# Antibody recognition of a putative quinol monooxygenase

A protein surface that mixes charged and nonpolar side chains poses a problem of compensation. Covering the nonpolar groups is generally favorable, but each charge buried alongside them gives up water and needs a new partner. The target here, a putative quinol monooxygenase from Streptomyces, presents such a surface, formed mainly by helices and loops and rich in carboxylates.

Target sequence: MSVYVTTELKTRPEHTEQAVNKLREALPESLDHDGCEAIHLRRDQDDPTHIVSFTQWASRRDYENYLKWRTETGFMDEMDELFTDPQSITYFDTITGTTR

Starting antibody Fv: VH: QVQLVQSGAEVKKPGASVKVSCKASGYTGLWTYDHWVRQAPGQGLEWMGRIVNFFGVTKYAPRLQDRVTMTRDTSTSTVYMELSSLRSEDTAVYYCARYIFGGHIEYWGQGTTVTVSS VL: DVVMTQSPLSLPVTLGQPASISCKSSQSLLNSNGFNDLHWFQQRPGQSPRRLIYKESGRVSGVPDRFSGSGSGTDFTLKISRVEAEDVGVYYCMQRLNGTGTFGQGTRLEIK

Modelled complex:
Amino acid sequence: MSVYVTTELKTRPEHTEQAVNKLREALPESLDHDGCEAIHLRRDQDDPTHIVSFTQWASRRDYENYLKWRTETGFMDEMDELFTDPQSITYFDTITGTTR
Amino acid sequence: QVQLVQSGAEVKKPGASVKVSCKASGYTGLWTYDHWVRQAPGQGLEWMGRIVNFFGVTKYAPRLQDRVTMTRDTSTSTVYMELSSLRSEDTAVYYCARYIFGGHIEYWGQGTTVTVSS
Amino acid sequence: DVVMTQSPLSLPVTLGQPASISCKSSQSLLNSNGFNDLHWFQQRPGQSPRRLIYKESGRVSGVPDRFSGSGSGTDFTLKISRVEAEDVGVYYCMQRLNGTGTFGQGTRLEIK
């Protein structure tokens, strides 16, 4: 069963574009990580500093292994400079879904 | 309010090990960078290493990396620094310091005196 | 290893006068995001250190505005515009490039 994971981020206003570009550039490598199924990086329409990554993973452990890897490679250290708050991570089970 | 409280002073013989604890309160998240810094008597500050609390990911100062181990217990909000094969030059005050991701303030423990003597 | 060199090592200052402390690194401290990963710490007599300046020029919340940092690459400066009695202590620069750490030797500020 796939797990949905959201990661909420608040950029420093003066570094929002740089933060978004760093996240965008990281997406191909993130998608190739074991268990990653989908990634959608979105911006809050009412607050341009509020960025949310909507991801889908084969398991919660796969996401946590990915996050540990990003921490070990120093990527999280680089992103720290561009944000005002600790990231907020939420894990979801899928109840239902429909599409056209 | 974030606070860091360290374990008490220790006296050790050469060749022994010491493990200093640093208990945090006030912040409940795990995205912290916890540093260890020591200061020998009359000397300046020496960075020993740091641990990312969430996953226990570490980096150590190269000259200490063979002797230092940093760990954490997330259930008790405590980080640890263990230094093995002690020598007299390891006599120092040992500090922990916590940095919370996205912030710029560092919170420092009160220091722990470790004395290594024969 | 990055070597951090401070000057002067001893800095006697008259109350109310400015003070300036230099820090030089053996290699550039500019990181991939364009920040100088250079920080300034103060240690008052008998106390734990505290950070004053982050990333070259950012003042930590609660630090008086008489403290300022500047510089680039390898050459950095901490300035105190008007020294007060509570500023007595030892000042350290520190690099944290790529998750590492190295302190300078320290500069002892005293009131003459």
């Amino acid at each position: 069963m796939s797990v949905y994971v959201t990661t909420e981020l608040k950029t420093r206003p003066e570094h929002t574009e740089q933060a978004v570009n760093k996240l965008r550039e990281a997406l191909p490598e993130s998608l190739d990580h074991d268990g990653c199924e989908a990634i959608h990086l979105r911006r809050d329409q009412d607050d341009p500093t509020h960025i949310v990554s909507f991801t889908q993973w084969a398991s919660r452990r796969d996401y946590e292994n990915y996050l540990k890897w990003r921490t070990e490679t120093g990527f999280m250290d680089e992103m720290d400079e561009l944000f005002t708050d600790p990231q907020s991570i939420t894990y979801f089970d899928t109840i239902t879904g429909t599409t056209r | 309010q974030v606070q860091l409280v360290q374990s008490g002073a220790e006296v050790k013989k050469p060749g022994a090990s010491v493990k200093v604890s640093c208990k945090a309160s006030g912040y409940t998240g795990l995205w912290t960078y916890d540093h260890w810094v020591r200061q020998a008597p009359g000397q300046g500050l020496e960075w020993m290493g740091r641990i990312v609390n969430f996953f226990g990911v570490t980096k150590y100062a190269p000259r200490l990396q063979d002797r230092v181990t940093m760990t954490r217990d997330t259930s008790t909000s405590t980080v640890y620094m263990e230094l093995s094969s002690l020598r007299s030059e390891d006599t120092a005050v040992y500090y922990c310091a916590r940095y919370i991701f996205g912030g710029h303030i560092e919170y420092w423990g009160q220091g722990t005196t470790v004395t290594v003597s024969s | 290893d990055v070597v951090m060199t401070q000057s002067p090592l001893s800095l006697p200052v008259t109350l109310g006068q400015p003070a300036s402390i230099s820090c030089k690194s053996s290699q550039s401290l500019l990181n991939s995001n364009g920040f100088n990963d250079l920080h300034w710490f103060q240690q008052r007599p008998g106390q734990s250190p505290r950070r004053l300046i982050y990333k070259e020029s950012g003042r930590v919340s609660g630090v008086p505005d008489r403290f300022s940092g500047s510089g680039s690459g390898t050459d950095f400066t901490l300035k105190i515009s008007r020294v007060e009695a509570e500023d007595v202590g030892v000042y350290y620069c520190m690099q944290r490039l790529n998750g590492t750490g190295t302190f300078g030797q320290g500069t002892r500020l005293e009131i003459k």

The prefixes H: and L: mark the antibody's heavy and light chains, and unprefixed residues belong to the target. Numbering is sequential along each chain and follows no antibody convention. All structures and outcomes are computed predictions, and none has been confirmed by experiment. Each design is made from, and compared with, the best design so far.

1. The first design combines H:G103E with L:N33Y. H:Gly103 only grazes Arg12, while L:Asn33 in CDR-L1 hydrogen-bonds to Lys22, Glu81 and the Glu78 backbone, and through its own backbone to Gln18. The pair is predicted to impair binding and is dropped. The glutamate finds no steady partner, and the tyrosine keeps only the Gln18 bond, lying against Lys22, Glu78, Met79 and Leu82. Lost hydrogen bonds are a plausible cause, although neither change is tested alone.

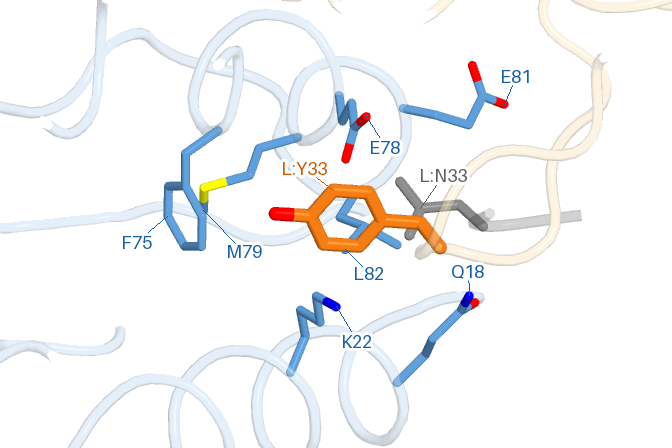
L:N33Y near Gln18, Lys22, Glu78 and Glu81, with the old side chain gray, the new one orange and target residues blue. Dashes in these pictures mark polar contacts in a single prediction; the text goes by what most predictions agree on, which may be fewer bonds.

2. H:F55D puts a carboxylate in CDR-H2, where the phenyl ring rests on the helical residues Leu67 and Lys68. It is predicted to impair binding severely. The aspartate still touches Lys68 but sits near Glu72, and the salt bridge from H:Arg50 to Asp77 disappears. Repulsion from Glu72 probably unsettles the loop.

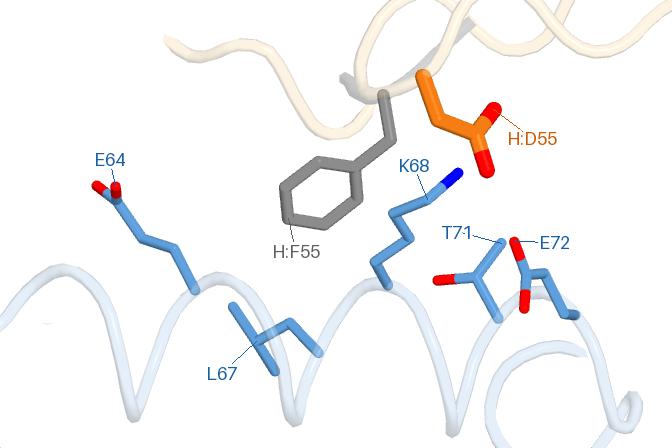
H:F55D with Leu67, Lys68, Thr71 and Glu72.

3. H:F101K replaces the CDR-H3 ring that lies across Met76, Asp80 and Pro86. Predicted binding is impaired. Of those three, lysine contacts only Asp80, and the neighboring H:Gly102 loses its backbone bond to Arg12. A complementary charge apparently cannot make up for the ring's broad packing.

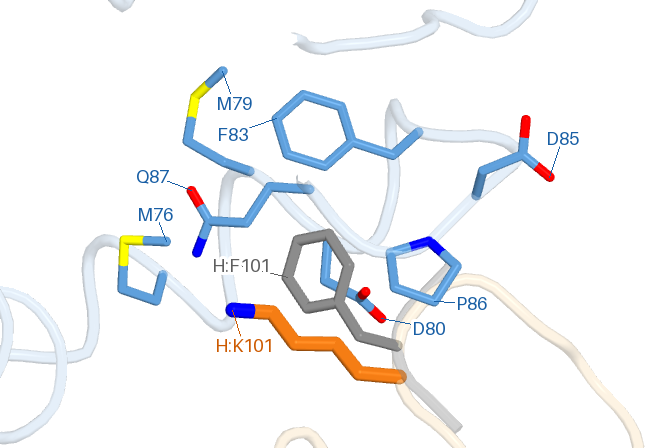
H:F101K among Met76, Asp80 and Pro86.

4. L:N33R exchanges the amide that bonds to Lys22, Glu81 and the Glu78 backbone for a long cation. The change is predicted to impair binding. Arginine forms salt bridges with Glu78 and Glu81, but the bonds to Gln18 and Lys22 are gone. A short amide, able both to donate and to accept hydrogen bonds, seems better suited to this patch of mixed charge.

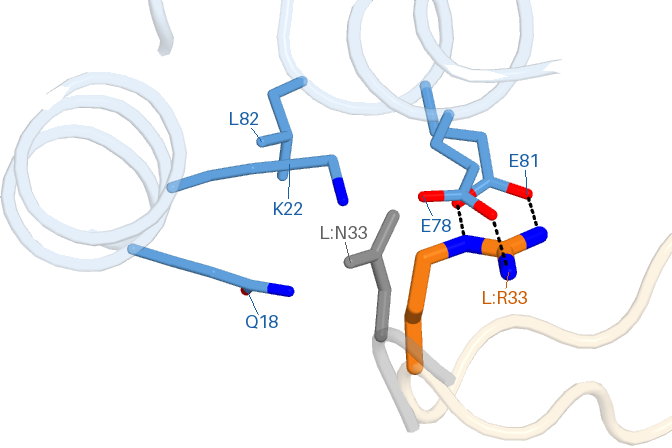
L:N33R beside Gln18, Lys22, Glu78 and Glu81.

5. H:F101L offers Met76, Asp80 and Pro86 a branched aliphatic group in place of the aromatic ring. Leucine is predicted to impair binding. Like lysine, it retains only Asp80, and the bond from H:Gly102 to Arg12 again breaks. The position appears to need size and shape as well as hydrophobicity.

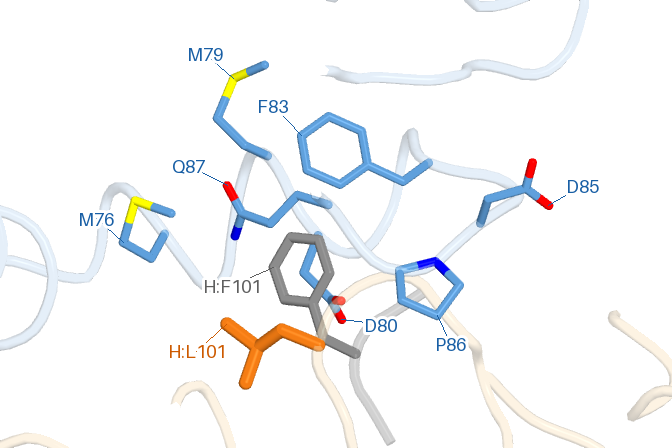
H:F101L with Met76, Asp80 and Pro86.

6. H:G102H adds a side chain to the CDR-H3 glycine whose backbone bonds to Arg12 and Asp80. A large impairment of binding is predicted. Histidine keeps both bonds, makes more with Asp80 and touches the loop from Phe83 to Pro86, while L:Phe35 leaves Leu82. These contacts hardly explain the result; crowding or backbone strain may be responsible.

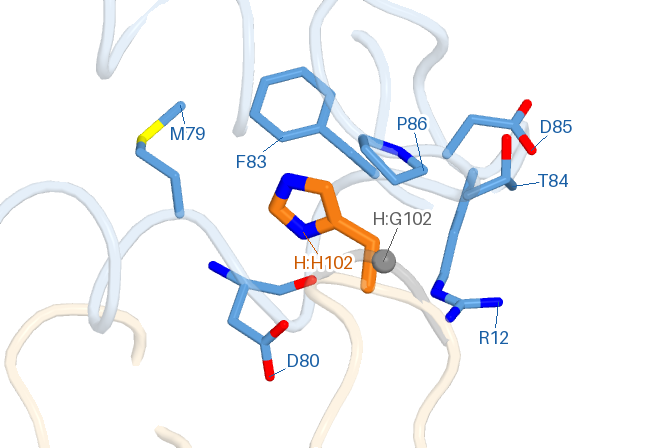
H:G102H near Arg12, Asp80 and the stretch from Phe83 to Pro86.

7. L:D37E lengthens an acidic CDR-L1 side chain that lies close to Glu81. The extra methylene is predicted to impair binding. The two like charges remain neighbors, and the contacts give no clear reason, though a longer reach could increase repulsion.

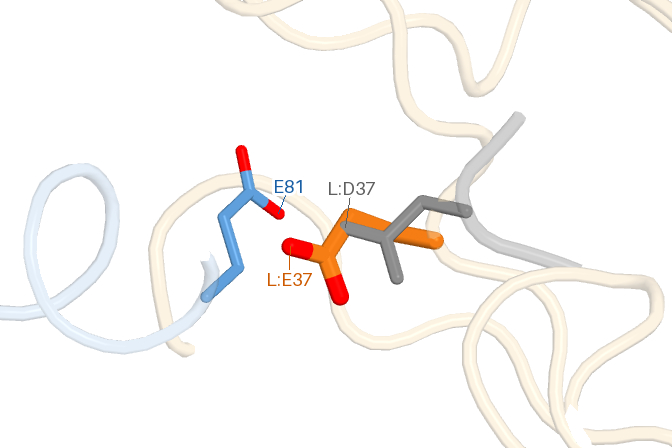
L:D37E next to Glu81.

8. H:H104G removes a CDR-H3 imidazole that both lies against Arg12 and hydrogen-bonds to it. This is predicted to impair binding, so the starting antibody remains the best design so far. Glycine makes no lasting contact, and H:Gly102 also releases Arg12. A side chain here probably helps seat the loop against that arginine.

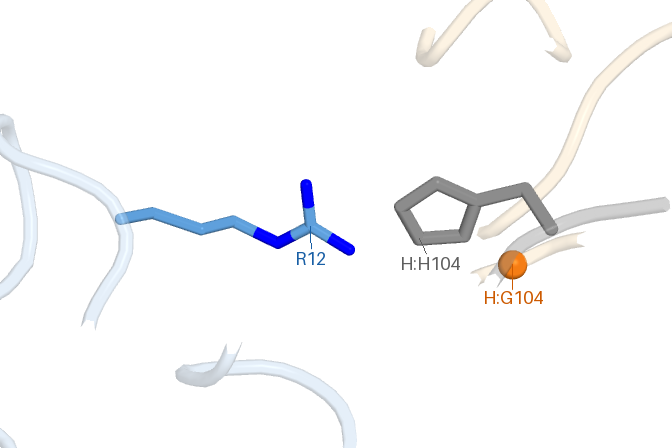
H:H104G beside Arg12.

9. H:H104R replaces the same histidine, again at its contact with Arg12. The change is predicted to improve binding and is carried forward. The new arginine lies against Arg12 despite their like charges, without the former hydrogen bond. Guanidinium groups can stack, and a cation may suit the acidic surroundings, but the contacts alone do not account for the gain.

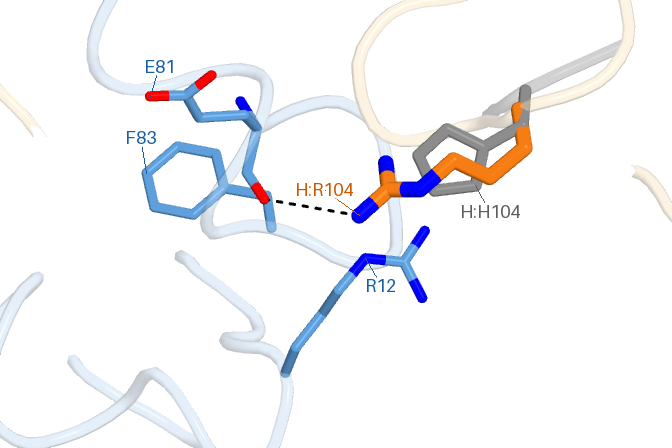
H:H104R with Arg12, Glu81 and Phe83.

10. H:F54I is paired with L:K55F. H:Phe54 has no steady contact with the target, whereas L:Lys55 in CDR-L2 touches Glu81 and forms a salt bridge with it. Together they are predicted to improve binding, and both are kept. The isoleucine likewise has no steady partner, the new phenylalanine covers Glu81 without an ion pair, and H:Phe101 gains Met79 and Asp85. Better packing may outweigh the lost salt bridge, but neither change can be credited separately.

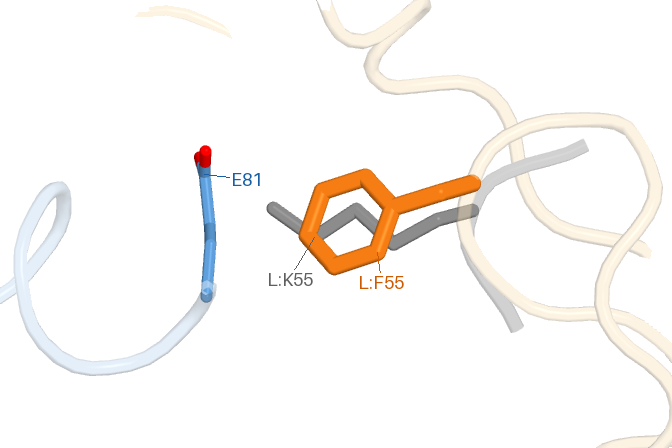
L:K55F beside Glu81.

11. H:F101Y comes with L:N31K. The phenylalanine now spans Met76, Met79, Asp80, Phe83, Asp85 and Pro86, and the asparagine hydrogen-bonds to Glu81. The combination is predicted to impair binding. Tyrosine bonds to the backbones of Met76, Asp80 and Gln87 but gives up Met79, Asp85 and Pro86. Lysine pairs with Glu81, while H:Arg50 parts from Asp77. The hydroxyl may draw the ring out of place, though the lysine could also contribute.

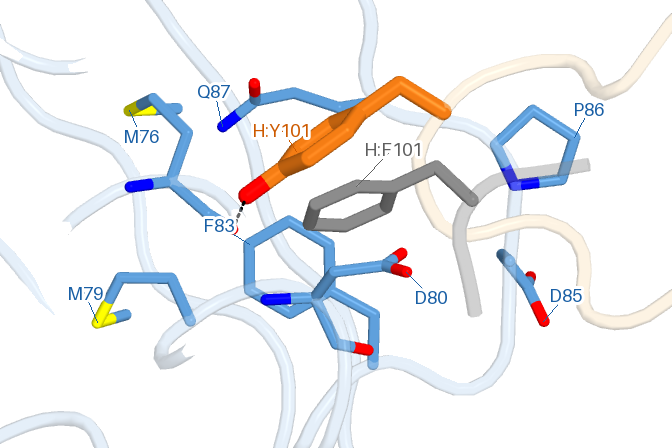
H:F101Y among Met76, Asp80, Phe83, Pro86 and Gln87.

12. H:W31F shrinks the CDR-H1 ring system that touches Leu67, Met76, Pro86 and Gln87. Predicted binding is greatly impaired. Phenylalanine reaches only Leu67 and Met76, and CDR-H2 loses contacts with Lys68, Thr71 and Asp77. The full indole is probably needed to span the helical residues and the loop.

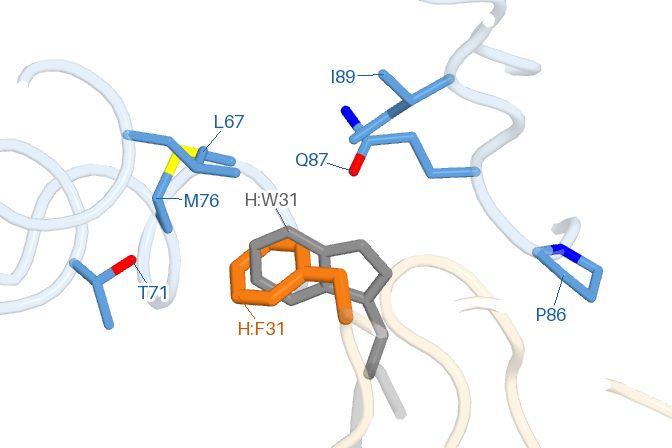
H:W31F with Leu67, Met76, Pro86 and Gln87.

13. H:F55N substitutes a neutral amide for the ring now resting on Leu67, Lys68 and Thr71. It is predicted to improve binding and joins the best design so far. Asparagine touches Thr71 and hydrogen-bonds to it, which may repay the lost packing. Since aspartate is nearly the same size, its penalty in design 2 likely came from charge.

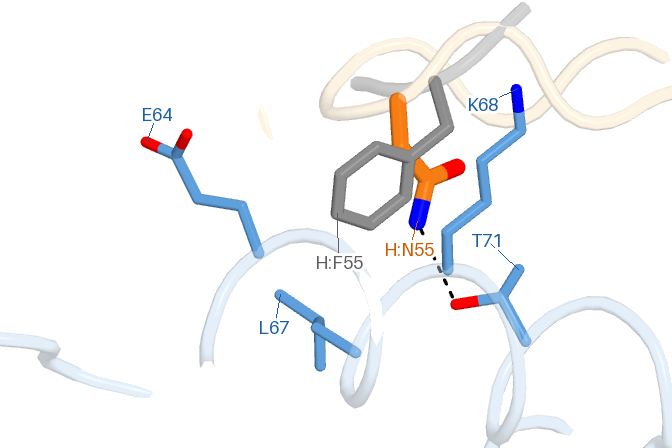
H:F55N near Leu67, Lys68 and Thr71.

14. H:I100V and H:F101H alter adjacent CDR-H3 residues, the first touching Pro86 and the second covering the patch from Met76 to Pro86. The design is predicted to impair binding and is set aside. Valine has no steady contact, and histidine merely brushes Arg12, Phe83 and Thr84. Lost nonpolar packing is the likely cause, with each change's share unknown.

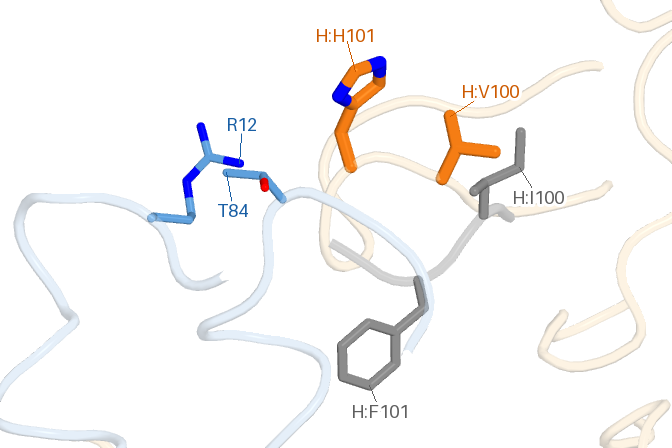
H:I100V and H:F101H with Arg12 and Thr84, the old binder superimposed on the new pose.

15. L:N31D turns an amide that hydrogen-bonds to Glu81 into a carboxylate. Predicted binding is essentially unchanged, and the asparagine stays. Aspartate loses the bond and places a like charge near Glu81, which suggests that this particular interaction contributes little.

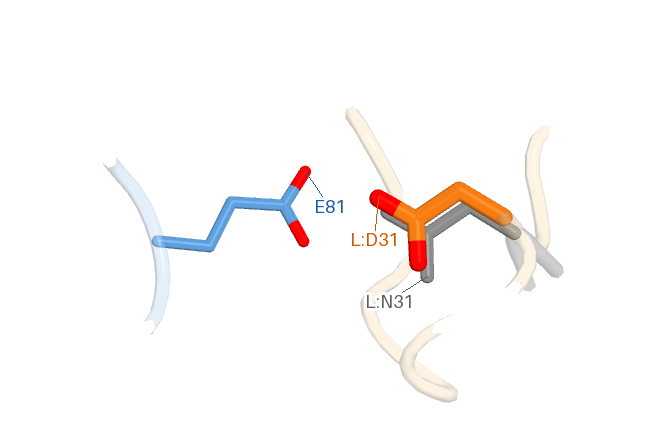
L:N31D next to Glu81.

16. H:G102Q places a flexible polar side chain on the backbone that bonds to Arg12 and Asp80. Glutamine is predicted to impair binding. It touches Asp80 and keeps that bond, but loses Arg12, and H:Tyr99 no longer holds Asp80. As with histidine, there may be too little room for the side chain.

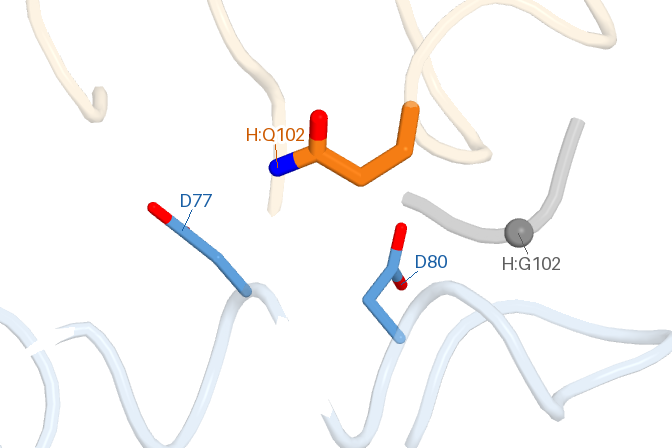
H:G102Q with Asp77 and Asp80, the old binder superimposed on the new pose.

17. H:R104Y accompanies L:N33F. The arginine lies against Arg12 and by now bonds to the Glu81 backbone, while the asparagine links Gln18, Lys22, Glu78 and Glu81. The two changes are predicted to impair binding sharply. Tyrosine preserves the arginine's contacts and adds a bond to Arg12. Phenylalanine keeps the backbone bond to Gln18 but trades the others for packing against Lys22, Phe75, Glu78, Met79 and Leu82. Designs 1 and 4 make the missing amide the likelier cause, although this pair does not isolate it.

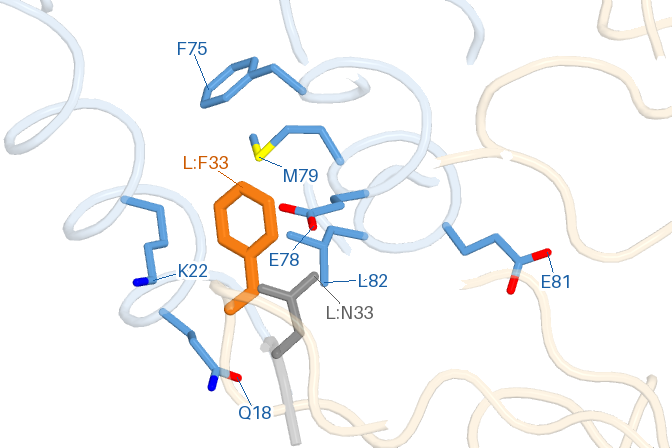
L:N33F among Gln18, Lys22, Phe75, Glu78 and Glu81.

The best design overall is design 13, which carries H:F54I, H:F55N, H:H104R and L:K55F. Together these changes are predicted to improve binding greatly over the start, and the interface is modelled with confidence.

Final antibody Fv: VH: QVQLVQSGAEVKKPGASVKVSCKASGYTGLWTYDHWVRQAPGQGLEWMGRIVNINGVTKYAPRLQDRVTMTRDTSTSTVYMELSSLRSEDTAVYYCARYIFGGRIEYWGQGTTVTVSS VL: DVVMTQSPLSLPVTLGQPASISCKSSQSLLNSNGFNDLHWFQQRPGQSPRRLIYFESGRVSGVPDRFSGSGSGTDFTLKISRVEAEDVGVYYCMQRLNGTGTFGQGTRLEIK

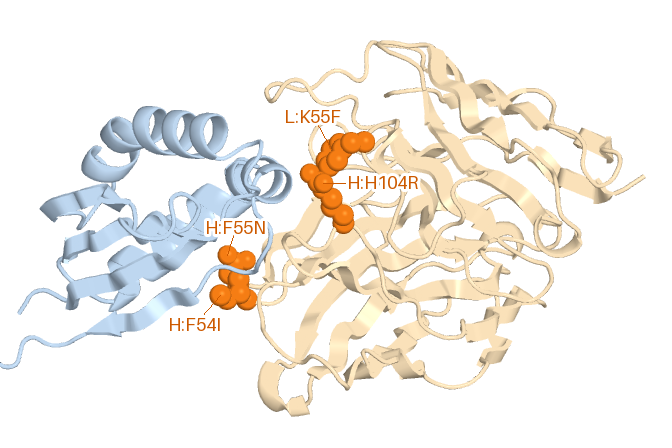
The whole final complex, with the target pale blue, the antibody pale orange and side chains that differ from the start as orange spheres.

The predictions favor a binder with two aromatic anchors: tryptophan at H:31, reaching from Leu67 and Met76 to Pro86 and Gln87, and phenylalanine at H:101, spread over Met76, Asp80 and Pro86. Next to these they favor glycine at H:102, whose backbone bonds to Arg12 and Asp80, and arginine at H:104. Small neutral amides are preferred at L:33, among Lys22, Glu78 and Glu81, and at H:55, beside Thr71. Phenylalanine at L:55 and isoleucine at H:54 are supported only as a pair. H:Tyr33 and H:Arg50 hold Asp77, and H:Tyr99 holds Asp80, although none of the three is varied here.

The predictions disfavor shrinking either anchor, adding bulk at H:102, replacing L:Asn33 with a large side chain, placing an acid near Glu72 or lengthening the one at L:37. On this surface, an added salt bridge or hydrogen bond is no assurance of better predicted binding, particularly when it displaces existing packing or polar partners.